The target was a cellobiose dehydrogenase-like cytochrome domain-containing protein from Rhizoctonia solani.

Target sequence: MKLLSSLNGSILALLMAAQCATAAIGGTFCSTPKLMCVTATQVGSNTFYNLSTTVSRENFGWMAVGFGDRMVGTPAVVVWPNSDNTISLAQRKATEHASPPIDPAPPRVATLREDLSTLAGTPSSVLFSMPSSGNATEMMVFAFGTSNPRSKDPGALLIRHVWVYHHTMNLSQTVPDQPTFSSS

Starting minibinder: GLVTVKSVTVPAVPGAYVIVHSPSLDPDNPDNEAYVLLKVKEDDVDKDGYAKLTIPEDDDVIIDKDKNKGTVEVIVYFPDGKLKVLKVPVNQ

All structures and mutation effects were computed from a model's assessment of the interface, not measured.

In the predictions, D31Q/I75W seemed to leave affinity far below that of the starting design, the first incumbent. Binder loop residue D31 had touched target R70, M71 and H166 and hydrogen-bonded to the M71 backbone, while strand residue I75 lay against target V162. The variant had no reliable pose, and either the lost charge or the bulky indole could have been responsible.

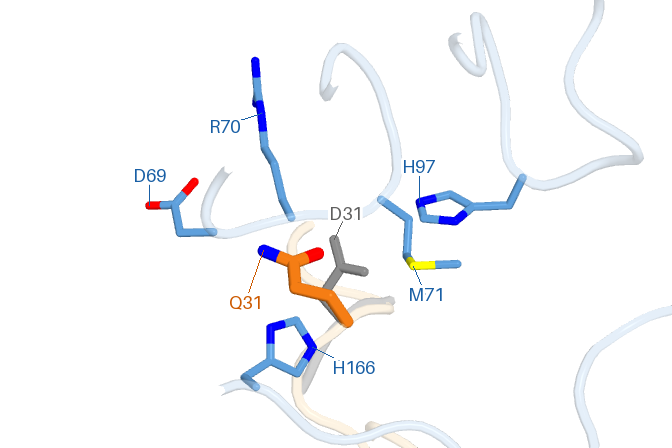
D31Q laid onto the earlier pose near target R70, M71 and H166, with the old side chain gray, the new one orange and target residues blue. Here and below, any dashes link polar atoms that lie close in one sampled model; the text follows the consensus of the predictions, so the two can differ.

With L37I/L83K, the binder was expected to bind much less strongly. Its strand residue L37 had touched target T32, and strand residue L83 had rested against target V55 and N59. No convincing complex emerged. Lysine may have suited that partly nonpolar site poorly, but the mutations were not separated.

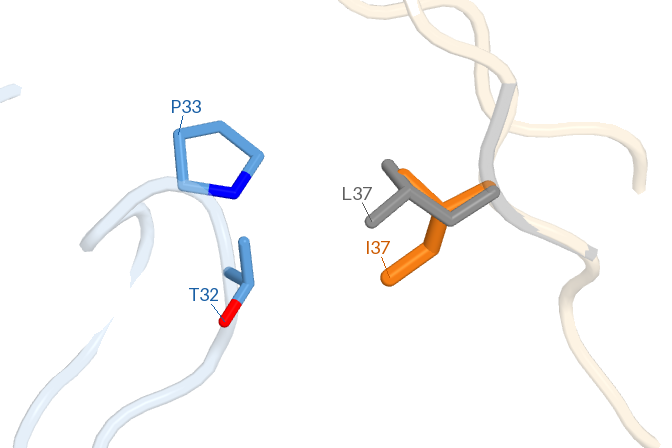
L37I laid onto the earlier pose near target T32 and P33.

L37A was predicted to enhance affinity, and the variant became the incumbent. Leucine had pressed against target T32, whereas alanine only grazed T32 and P33, and binder I19 gained a contact with P33. The smaller side chain probably let this target loop settle closer to the binder's sheet.

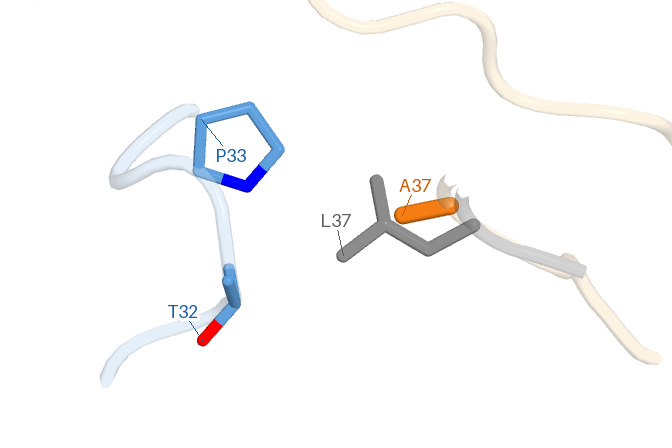
L37A beside target T32 and P33.

The Y17M variant was judged far worse in modelled binding. Binder strand residue Y17 had lain against target P33, and with methionine the complex could not be placed reliably. Aromatic rings stack well on proline, and a flexible chain was presumably a poor substitute.

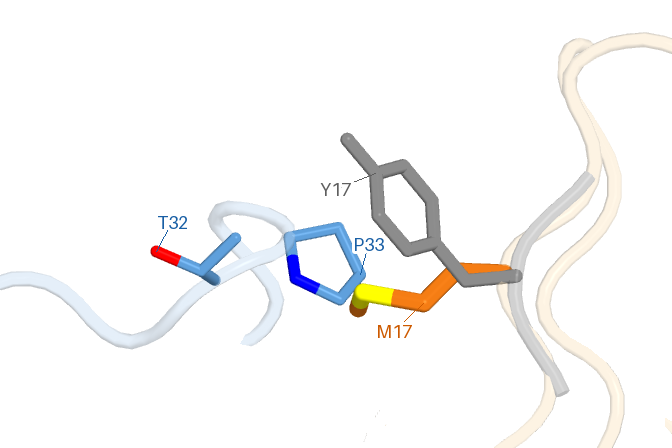
Y17M laid onto the earlier pose near target T32 and P33.

Y77L appeared to leave predicted affinity about where it was and was not kept. On its binder strand, tyrosine had touched target P33, T54 and V55 and hydrogen-bonded to the last two. Leucine gave up those bonds and contacted target P33 and L35, suggesting that nonpolar packing could compensate.

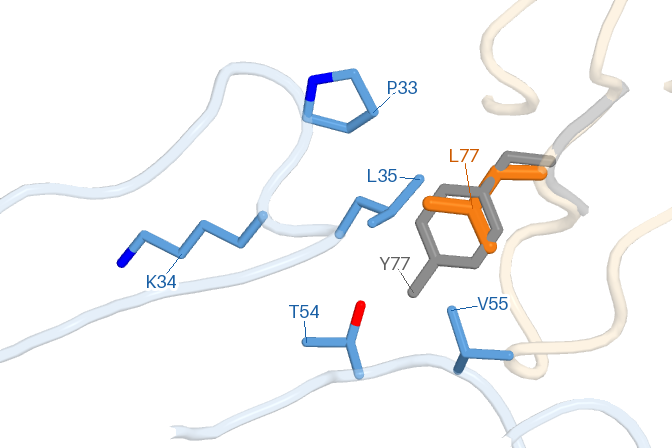
Y77L among target P33, L35, T54 and V55.

Once given I75L, the binder was predicted to bind more strongly, and this variant took over as incumbent. Both side chains touched target V162, but binder L83 now also reached target L35 and F144. Moving the side-chain branch may have let the neighboring hydrophobic surfaces fit more closely.

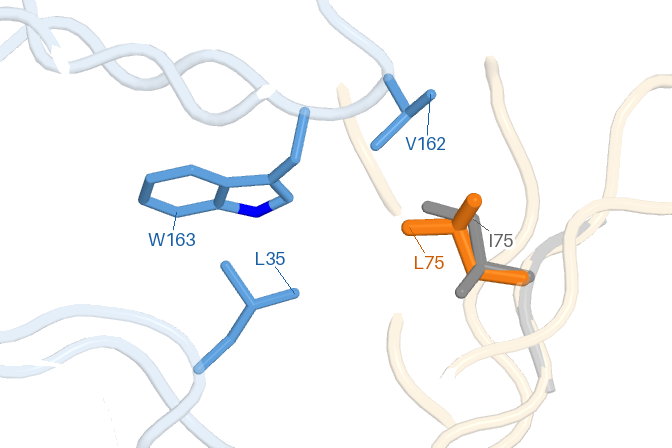
I75L near target L35, V162 and W163.

G81N/L83N, compared with the incumbent, was predicted to reduce affinity sharply. Binder G81, in the same strand as L83, had hydrogen-bonded through its backbone to target S56. L83 had contacted target L35, V55, N59, F144 and T146, with a backbone bond to N59. No dependable pose remained. Asparagine might have strained the backbone at 81, been too polar at 83, or both.

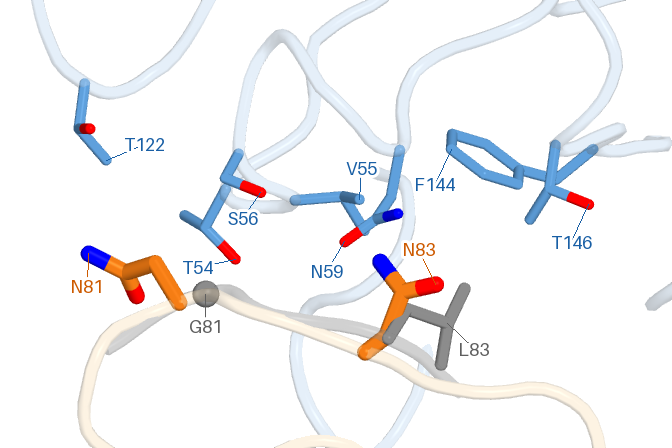
G81N/L83N laid onto the earlier pose near target V55, S56, N59 and F144.

The computed binding of P30G/E73V was judged roughly equivalent, so the incumbent stayed. Binder loop residue P30 had rested on target H97, which glycine scarcely reached. Strand residue E73 had only brushed target V162, and valine made no consistent contact. Binder D31 gained a hydrogen bond to target H166. Neither mutated side chain looked essential.

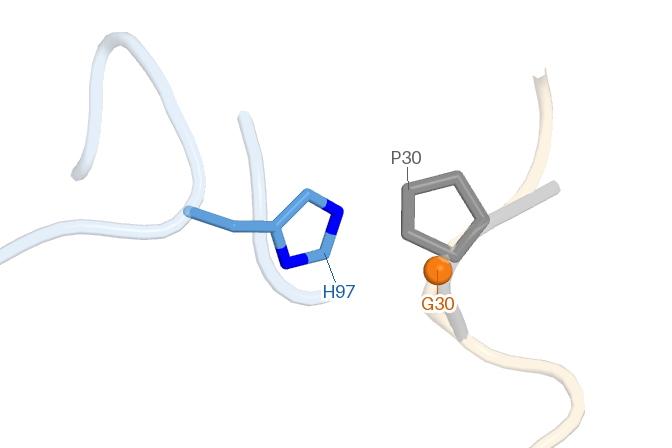
P30G beside target H97.

D31A/Y35N seemed to lower predicted affinity. Binder A31 touched target H166 but lost R70 and M71. Binder strand residue Y35 had covered target V162, W163 and V164 and bonded to the V162 backbone, whereas asparagine only bonded to the V164 backbone. Binder P30 also lost target H97, and binder E33 its bond to target H161. A salt bridge from binder E73 to target R160 and a contact from binder L75 to target W163 evidently did not compensate. The loss could not be assigned to one mutation.

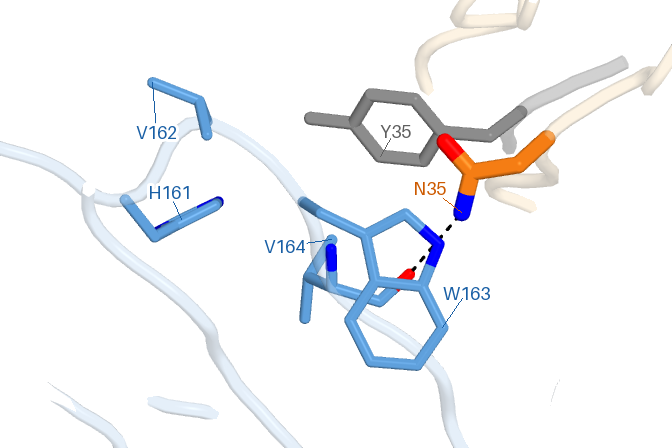
Y35N beside target H161, V162, W163 and V164.

Carrying Y17L/Y77D, the binder was expected to bind far less strongly. Both tyrosines had contacted target P33, and Y77 had also bonded to target T54 and V55. The model found no credible pose. Removing the ring at 17 and placing a charge against nonpolar surface at 77 were both plausible causes.

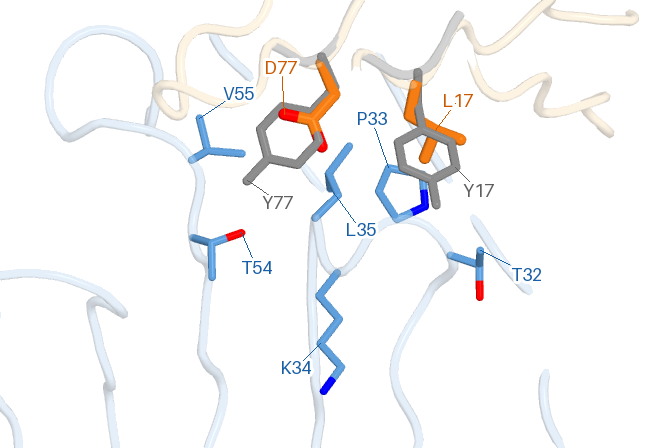
Y17L/Y77D laid onto the earlier pose near target P33, T54 and V55.

Y17W/Y77L was predicted to improve on the incumbent's affinity, and both mutations were carried forward. Binder W17 covered target T32 as well as P33, while binder L77 again traded the tyrosine's hydrogen bonds for packing against target P33 and L35. Y77L alone had been neutral, which pointed to the larger ring at 17. That comparison predated I75L, however, and the pair may have worked together.

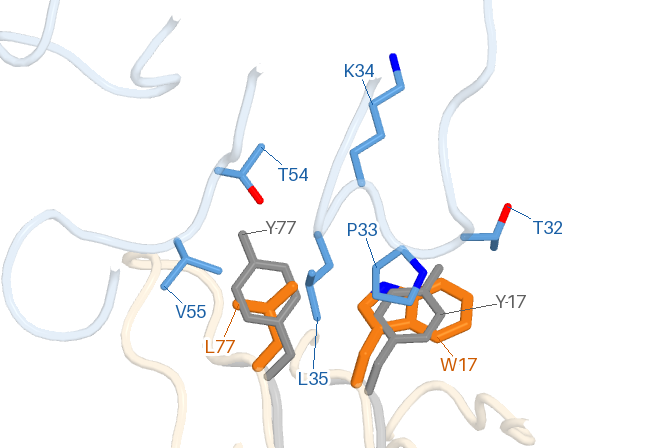
Y17W/Y77L near target T32, P33, L35 and V55.

The D43S variant was rated about equal to the incumbent in predicted binding and was not adopted. Neither aspartate nor serine at this binder loop position made lasting contact with the target, which probably explained the indifference.

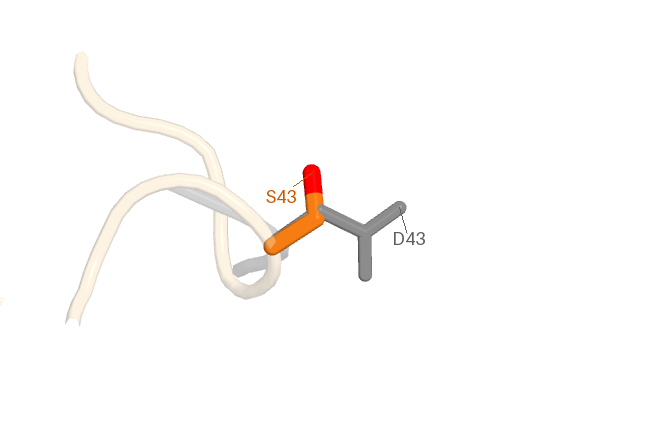
D43S, with no target residue close enough to be drawn.

In the model, E73Q/L77G appeared to leave affinity far lower. Binder E73 had only skimmed target R160, while binder L77 had packed against target P33 and L35. The variant gave no trustworthy pose. Since valine had been tolerated at 73, glycine was the likelier cause, as it removes all side-chain packing and can destabilize a strand.

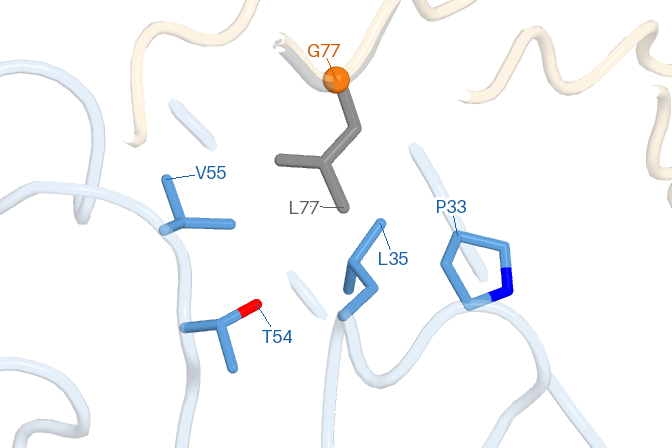
L77G laid onto the earlier pose near target P33 and L35.

With Y35F, the binder was expected to bind about as strongly, and the incumbent was retained. Phenylalanine lost the hydrogen bond to the target V162 backbone but still covered V162, W163 and V164. The ring apparently mattered more than the hydroxyl.

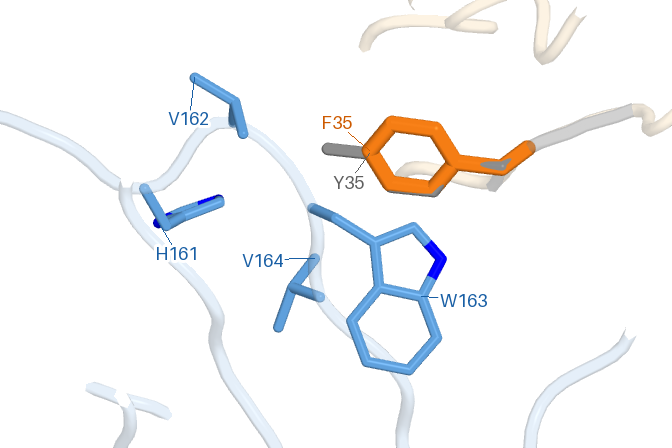
Y35F beside target V162, W163 and V164.

Y35R was predicted to reduce affinity relative to the incumbent. Arginine kept the bond to the target V162 backbone but packed only against W163, and binder E33 lost its contacts with target H161 and V164. A hydrogen bond seemingly could not replace a broad ring on this nonpolar strand.

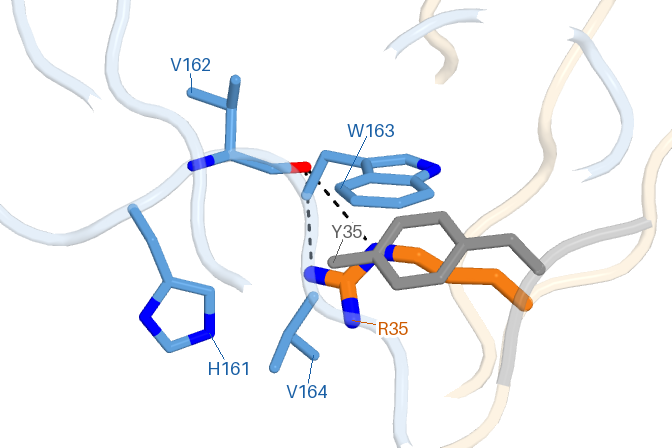
Y35R beside target H161, V162, W163 and V164.

The L77A variant was judged worse in computed binding. Leucine had sat firmly against target P33 and L35, which alanine hardly reached. The methyl group was probably too small to fill the site.

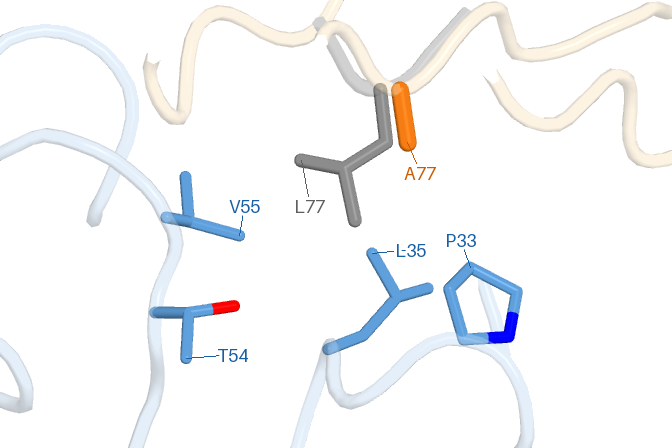
L77A near target P33 and L35.

The best design overall combined Y17W/L37A/I75L/Y77L. It had a confidently modelled interface and was predicted to bind far better than the starting design.

Final minibinder: GLVTVKSVTVPAVPGAWVIVHSPSLDPDNPDNEAYVALKVKEDDVDKDGYAKLTIPEDDDVIIDKDKNKGTVEVLVLFPDGKLKVLKVPVNQ

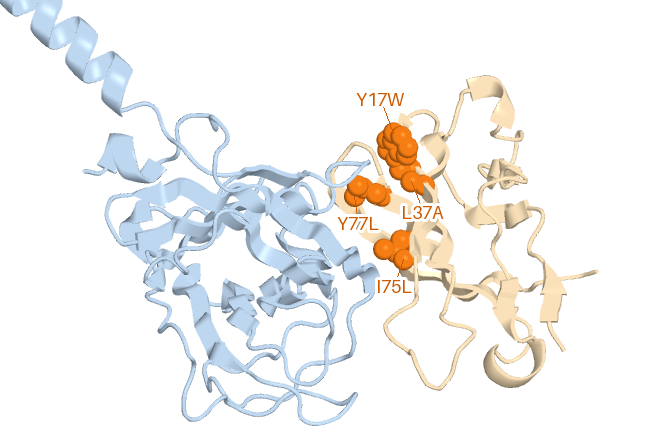
The final complex, with the target pale blue, the binder pale orange and side chains that differ from the start as orange spheres.

For this target, the predictions favored nonpolar side chains of well-matched size. Around target T32, P33 and L35, they preferred an aromatic residue at binder position 17, best of all tryptophan alongside L77. A small alanine at 37 went with binder I19 reaching target P33. Position 77 needed bulk, from leucine or tyrosine. Along target V162 to V164, they favored tyrosine or phenylalanine at binder 35 and leucine at 75.

The best design also kept binder G81 bonded to target S56, L83 against target V55, N59, F144 and T146, and V85 against target V162. Binder D31 met target R70 and M71, and binder E33 formed a salt bridge with target R160 and a hydrogen bond with H161. None of these was mutated alone, so their individual worth remained uncertain. Binder positions 30, 43 and 73 looked more tolerant.

The predictions argued against methionine at binder 17, arginine at 35 and alanine at 77. On evidence from double mutants only, they also disfavored replacing D31, leucine at 17, asparagine at 35 or 81, tryptophan at 75, glycine or aspartate at 77, and polar or charged residues at 83.